The target is a histidine kinase-, DNA gyrase B-, and HSP90-like ATPase family protein from Mycobacteriales.

Target sequence: MVSTDTEHDGGNQSVDIGALLRRRASDHVSMSLPGTPVPLARGVATELDAAVGNALDNVRLHAGPNARAYVLLEDMGDVVTVSVRDDGVGIAAGRLEEAASQGRLGVSKSIVGRLAALGGTAQLSTNTGEGTEWELTVPRREGPHE

Starting antibody Fv, numbered sequentially along each chain: VH: QVQLVQSGAEVKKPGSSVKVSCKASGGSSSGFSVSWVRQAPGQGLEWMGWIAPRYGLINYAQKFQGRVIITADESSNTAYMELNSLKSEDTAVYYCAKEDNKLITARGKLTTEIDMIWGQGTMVTVSS VL: DIVLTQTPLSLPVSLGDQASISCRSSQSIQSSSGGNFLHWYLQKPGQSPKLLIYKASNRRSGVPDRFSGSGSGTDFTLKISRVEAEDLGVYFCSQEQSPNVYTFGAGTKLELK

Modelled complex:
């Protein structure tokens, strides 16, 4: 609905992705974050956080509102990785297309698209009785800055 | 990488039981599932059953219903297959196997890739 | 239980030949969404089976493009356009029309004449 004024921000500042992710903690979402800041360019951090939000929405779509999710942020130096894992029943091998047609994976294309736009990757792992896990990886590259 | 490591070979007498273990390592802490498949010497593959212990889910092949018991210990990521009332025709290599299921992107479209990871096999010989 | 019938059971070839293996299901193995849950494996002597083709026609990464799968419903075919020595072994089809419930065909031995 609202298109906003964020286009005029100072663009190149670093943001601690851990701080953004911490705000998503709840009774059903557990966070494992490093004890030190994980800086990323603001645009990268914002999009990675949005992708994590999409992954958490998928947990609610396929595992129900009471399913638990676990978010792990890892700073690997050259890359930053966020995993989003749930304790739902999961999706049987080769059945992701069926689950998508039933509305259970409604935002998965958005997750993959966001990570591709960042030069990163998004991987989904799932099987019956193993929950689901998104692994989101972005390169640690900051744009040019004065 | 997920690896499946099975217990060692066994020699059994007719009428006895065997229990084969399968430990999964390198996998997710979200749970596990495995199938059991056997292969008699020179013969084809027979699926025996499948378990996903976190949810109490178990499927058995009709041929083995009542003779096979599949269990698991989630804390050690280990599954077990116990076959009772052994006969010479139960001489076989017993495998555990696990599906791997990954979403991949090809040409901007979401697709899946499937693999099957197999344990090394456990030879069970039933002889009188 | 769904029965898979493979033909032939033995397929003698010369290297470079085209090979074709059939798998016929006693009932449709399409899922409710139309997917064909038939898979093809190769087992070489002394080894566990290795998946080649999943869901009728999809090659696993690393499988040479001389392998192709086709078919739907009840009739499925695996083709090898030019057989190489590394392709010798036993080929199995399997089905998973119901998730995590499997049956296997009896196998087709691809061997040198």

All structures and binding outcomes here are computed, not measured.

## Candidate 1

Up, down or flat: predicted binding after VH I114H?

Result: Down. VH Ile114 rests against target Gly94, whereas histidine only grazes Ala93 and Gly94. A nonpolar side chain probably fits this small surface better. The starting design remains the reference.

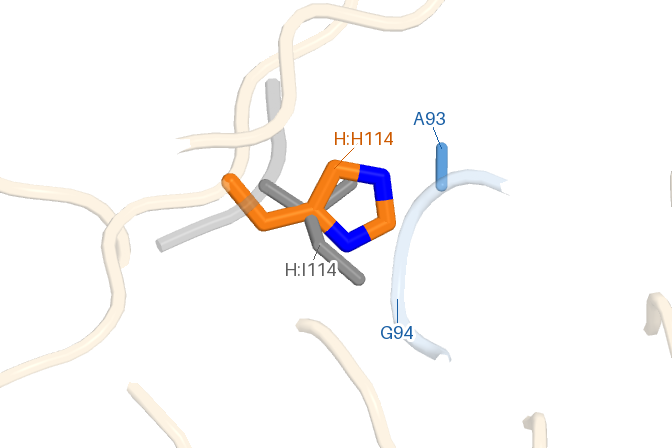
VH I114H beside target Ala93 and Gly94, with the old side chain gray, the new one orange and target residues blue. Throughout, dashed lines are the polar contacts of just the one model drawn; some don't hold up in repeat predictions, and the text doesn't count them.

## Candidate 2

Do VH S28W, VH L103F and VL S33Q together improve predicted binding?

Result: No, a large regression. In the reference, VH Ser28 skims target Arg85, VL Ser33 meets Glu98, and VH Leu103 nestles against Leu96 and Leu124. The candidate cannot be placed reliably. Every replacement is bulkier, so crowding is plausible, but no edit can be singled out.

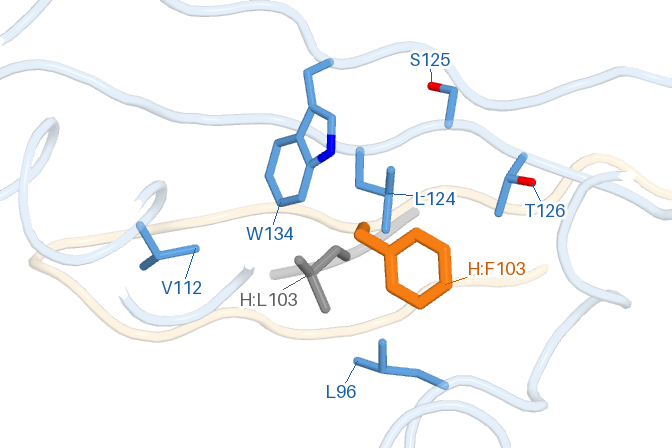
VH L103F with target Leu96, Val112 and Leu124.

## Candidate 3

Is the version with VH S29L, VH G31Y and VL S31G predicted to bind better than the reference?

Result: No, it is far poorer. VH Ser29 and Gly31 lightly touch target Arg85 and Gly129/Glu130, respectively, while VL Ser31 hydrogen-bonds to Glu98. No dependable binding arrangement emerges. Added bulk in VH CDR-H1 or the missing VL hydroxyl could be responsible.

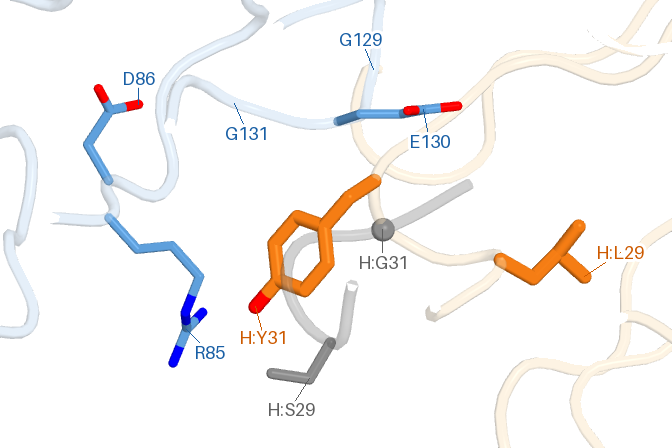
VH G31Y and S29L laid onto the reference pose, near target Arg85, Gly129 and Glu130.

## Candidate 4

Is VH N101L predicted to improve on the reference?

Result: No, a big step backward. VH Asn101, in CDR-H3, lies against target Ala93 and hydrogen-bonds to the backbone of Gly94 and Thr126. Leucine is similar in size but lacks the side-chain amide, which probably explains why the model finds no convincing fit.

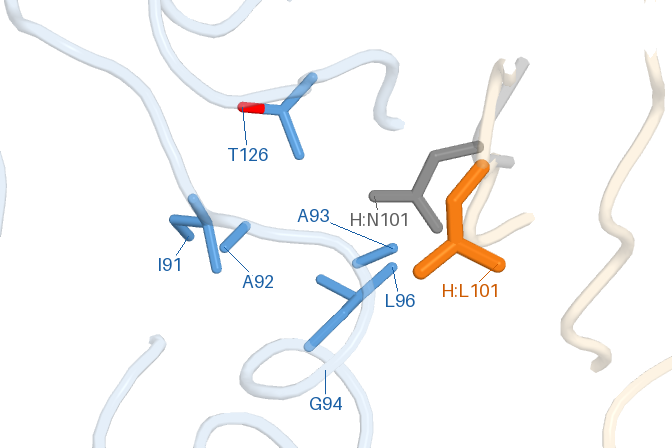
VH N101L among target Ala93, Gly94 and Thr126.

## Candidate 5

Up, down or flat: predicted binding after VH W50S?

Result: Sharply down. VH Trp50, in CDR-H2, presses against target Thr128. With serine, the antibody's placement becomes uncertain. The large ring may both cover Thr128 and support neighbouring antibody loops.

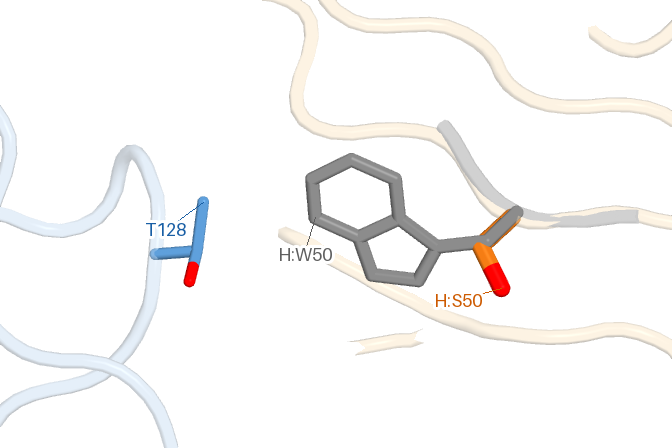
VH W50S beside target Thr128.

## Candidate 6

Does VH E99N represent an improvement in predicted binding?

Result: No, a regression. Like glutamate, asparagine touches target Ala93 and hydrogen-bonds through its backbone to Asn127. VH Thr105 even gains bonds to target Ala122, so the contacts do not explain the decline.

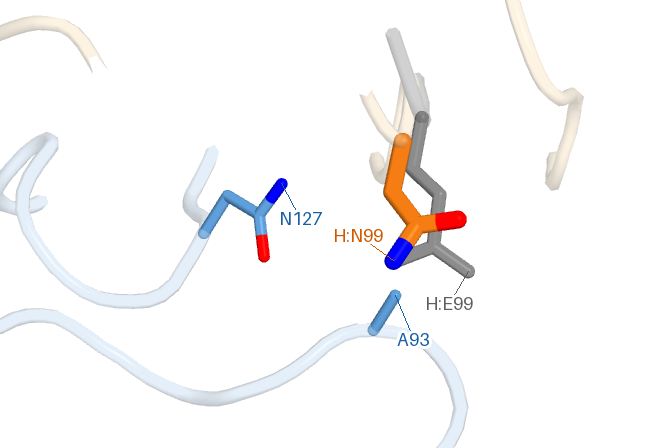
VH E99N with target Ala93 and Asn127.

## Candidate 7

Is the VH E99W version predicted to be a better binder than the reference?

Result: Yes, it is the better binder and becomes the reference. Tryptophan keeps the contacts with target Ala93 and Asn127. Elsewhere, VH Arg54 reaches target Asp87 and VH Thr105 pairs backbones with Ala122, while hydrogen bonds to Arg85 and Gly94 are lost. Since asparagine also removed the charge without helping, the benefit may come from tryptophan's broad nonpolar surface.

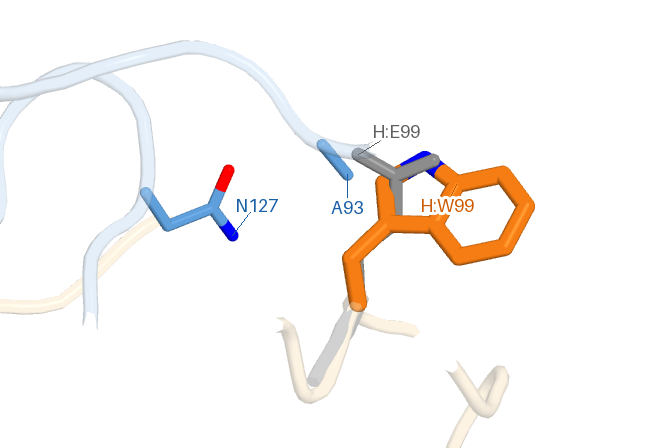
VH E99W with target Ala93 and Asn127.

## Candidate 8

Is VH F32L predicted to improve on the reference?

Result: No, a step backward. VH Phe32 brushes target Gly129 and Glu130; leucine brushes only Glu130. The cost seems indirect: VH Ser33 loses a hydrogen bond to Glu130, VL Ser31 loses one to Glu98, and VH Arg54 leaves Asp87.

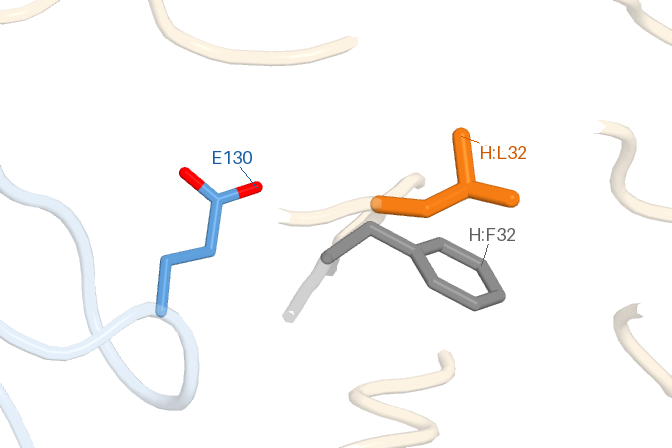
VH F32L near target Glu130.

## Candidate 9

Up, down or flat: predicted binding after VH Y55H?

Result: Up. VH Tyr55 covers target Gly88 and Val89 and hydrogen-bonds to the Asp87 backbone. Histidine bonds to the Gly88 backbone instead and also reaches Gly129. The smaller ring may let CDR-H1 settle closer, as VH Ser28, Ser29 and Ser30 gain contacts with target Glu130 or Arg85. This becomes the reference.

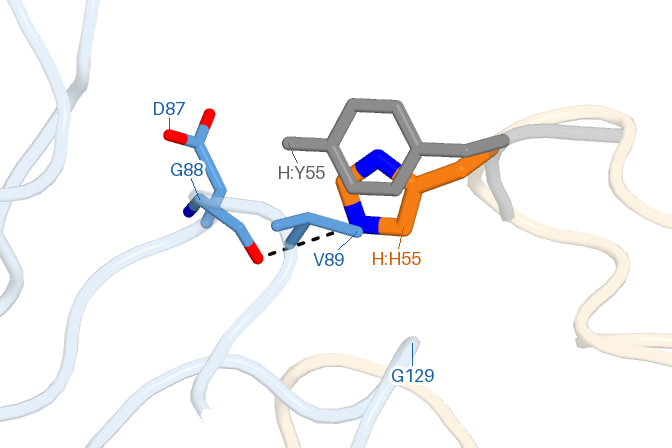
VH Y55H with target Asp87, Gly88, Val89 and Gly129.

## Candidate 10

Do VH H55Y, VH T105F and VL P99E together improve predicted binding?

Result: Yes, an improvement, and all are carried forward. VH Phe105 keeps the backbone pairing with target Ala122 and extends threonine's Val112 contact to Ala116, a nonpolar patch that plausibly suits a ring. VH Tyr55 regains its bond to Asp87. VL Glu99 keeps proline's contact with Ala92 but not Arg95, and VL Lys55 loses its salt bridge to Glu97. Credit cannot be divided among the edits.

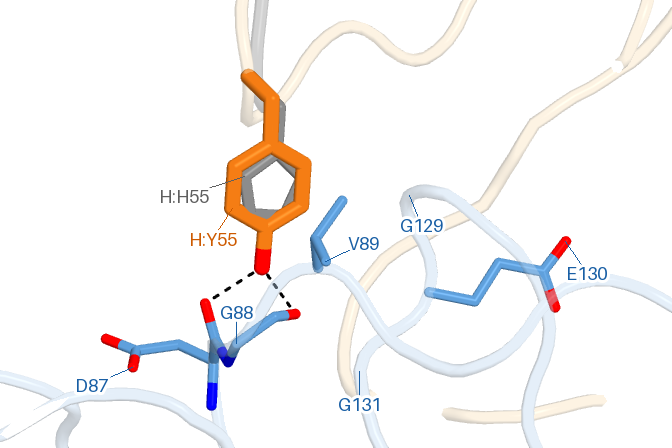
VH H55Y with target Asp87, Gly88, Val89 and Gly129.

## Candidate 11

Is the version with VH W50A, N101T and F105Y predicted to bind better than the reference?

Result: No, it is far poorer, with no trustworthy placement. It removes the ring against target Thr128, shortens the side chain bonding to the Ile91, Ala92 and Thr126 backbone, and adds a hydroxyl near Val112 and Ala116. The earlier single edits make VH positions 50 and 101 likely suspects.

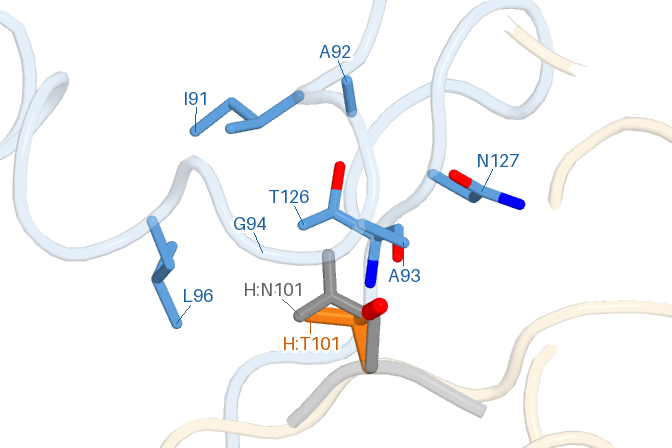
VH N101T among target Ile91, Ala92, Ala93 and Thr126.

## Candidate 12

Are VH K98Y, K102L and F105M together predicted to improve on the reference?

Result: No, a major step backward. In the reference, VH Lys98 forms a salt bridge with target Glu130, VH Lys102 leans on Gln123, and VH Phe105 covers Val112 and Ala116. The candidate's binding geometry is unresolved. Losing the charge pair is a plausible cause, though it is not tested alone.

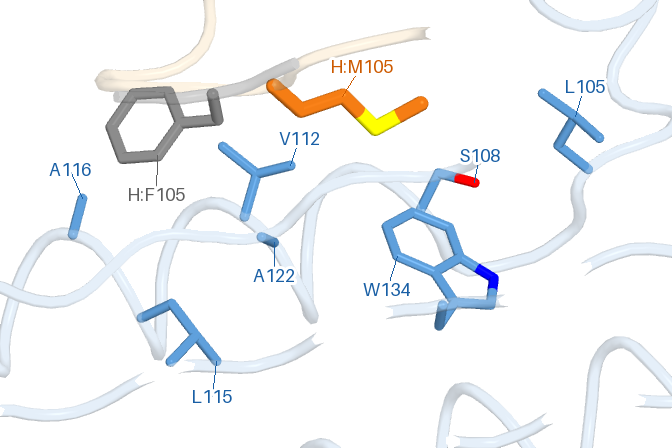
VH F105M near target Val112, Ala116 and Ala122.

## Candidate 13

Up, down or flat: predicted binding after VL K55Q?

Result: Far down. Glutamine still touches target Gly94 but loses lysine's hydrogen bond to its backbone. VH Asn101 also loses contact with target Ile91 and Leu96, though it gains Asn127. Lysine's reach and positive charge may help seat the antibody at this acidic helix.

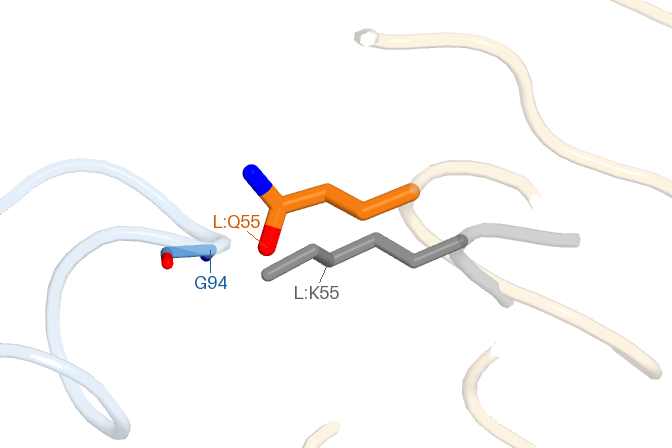
VL K55Q beside target Gly94.

## Candidate 14

Do VH F32L, Y55H and G108N together improve predicted binding?

Result: Yes, an improvement, giving a new reference. VH Leu32 hydrogen-bonds through its backbone to target Glu130, which phenylalanine only skimmed. VH His55 keeps the bond to Gly88 but drops that to Asp87. VH Asn108 grazes Ala116, where glycine made no lasting contact. Alone, in earlier designs, F32L hurt and Y55H helped, so context may matter and no edit earns sole credit.

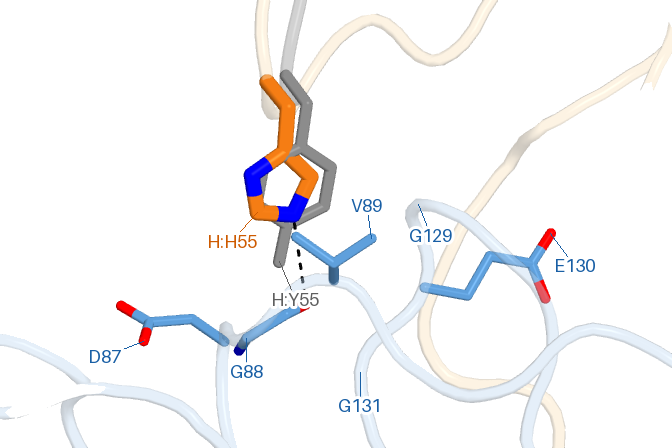
VH Y55H with target Asp87, Gly88, Val89 and Gly129.

## Candidate 15

Is the version with VH G31L, VH N101R and VL E99D predicted to bind better than the reference?

Result: No, it is much poorer. The antibody shifts, and VH Trp50 leaves target Thr128. VH Leu31 meets Glu130 more fully than glycine did, but VH Arg101 trades asparagine's bonds to Ile91 and Thr126 for one to Asn127. VL Glu99, which in the reference forms a salt bridge with Arg95 and a hydrogen bond to Thr128, loses all steady contact as aspartate. Arginine may be too long and aspartate too short.

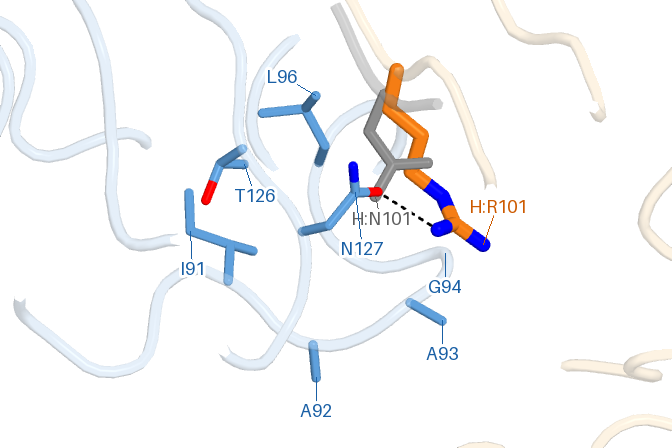
VH N101R among target Ile91, Ala93, Thr126 and Asn127.

## What the predictions favor

Candidate 14 is the best overall, with a confidently modelled interface and predicted binding far better than the start. It carries VH F32L, Y55H, E99W, T105F and G108N, plus VL P99E.

Final sequence: VH: QVQLVQSGAEVKKPGSSVKVSCKASGGSSSGLSVSWVRQAPGQGLEWMGWIAPRHGLINYAQKFQGRVIITADESSNTAYMELNSLKSEDTAVYYCAKWDNKLIFARNKLTTEIDMIWGQGTMVTVSS VL: DIVLTQTPLSLPVSLGDQASISCRSSQSIQSSSGGNFLHWYLQKPGQSPKLLIYKASNRRSGVPDRFSGSGSGTDFTLKISRVEAEDLGVYFCSQEQSENVYTFGAGTKLELK

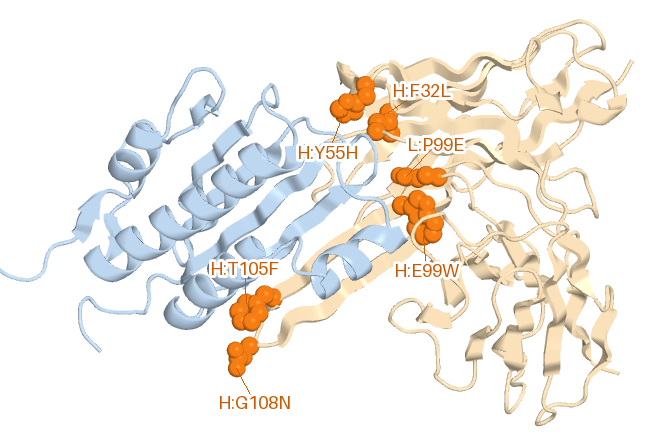
The final complex, with the target pale blue, the binder pale orange and side chains that differ from the start as orange spheres.

Single edits give the firmest guidance. The predictions favor a compact amide at VH Asn101 and a long cation at VL Lys55, both bonding to target backbone. They favor large rings at VH Trp50 and Trp99, against target Thr128 and Ala93, nonpolar VH Ile114 near Ala93, and a small polar ring at VH His55 beside Gly88.

Other features rest on grouped edits and modelled contacts. VH Leu103 and Phe105 pair backbones with the target's Ala122–Leu124 strand and offer nonpolar side chains. VH Lys98 and VL Glu99 complement target Glu130 and Arg95, while CDR-H1 adds hydrogen bonds around Glu130.

The predictions argue against shrinking VH Trp50, replacing VH Asn101 or neutralizing VL Lys55. Less certainly, they disfavor bulk at VH positions 28, 29 and 31, and breaking either salt bridge.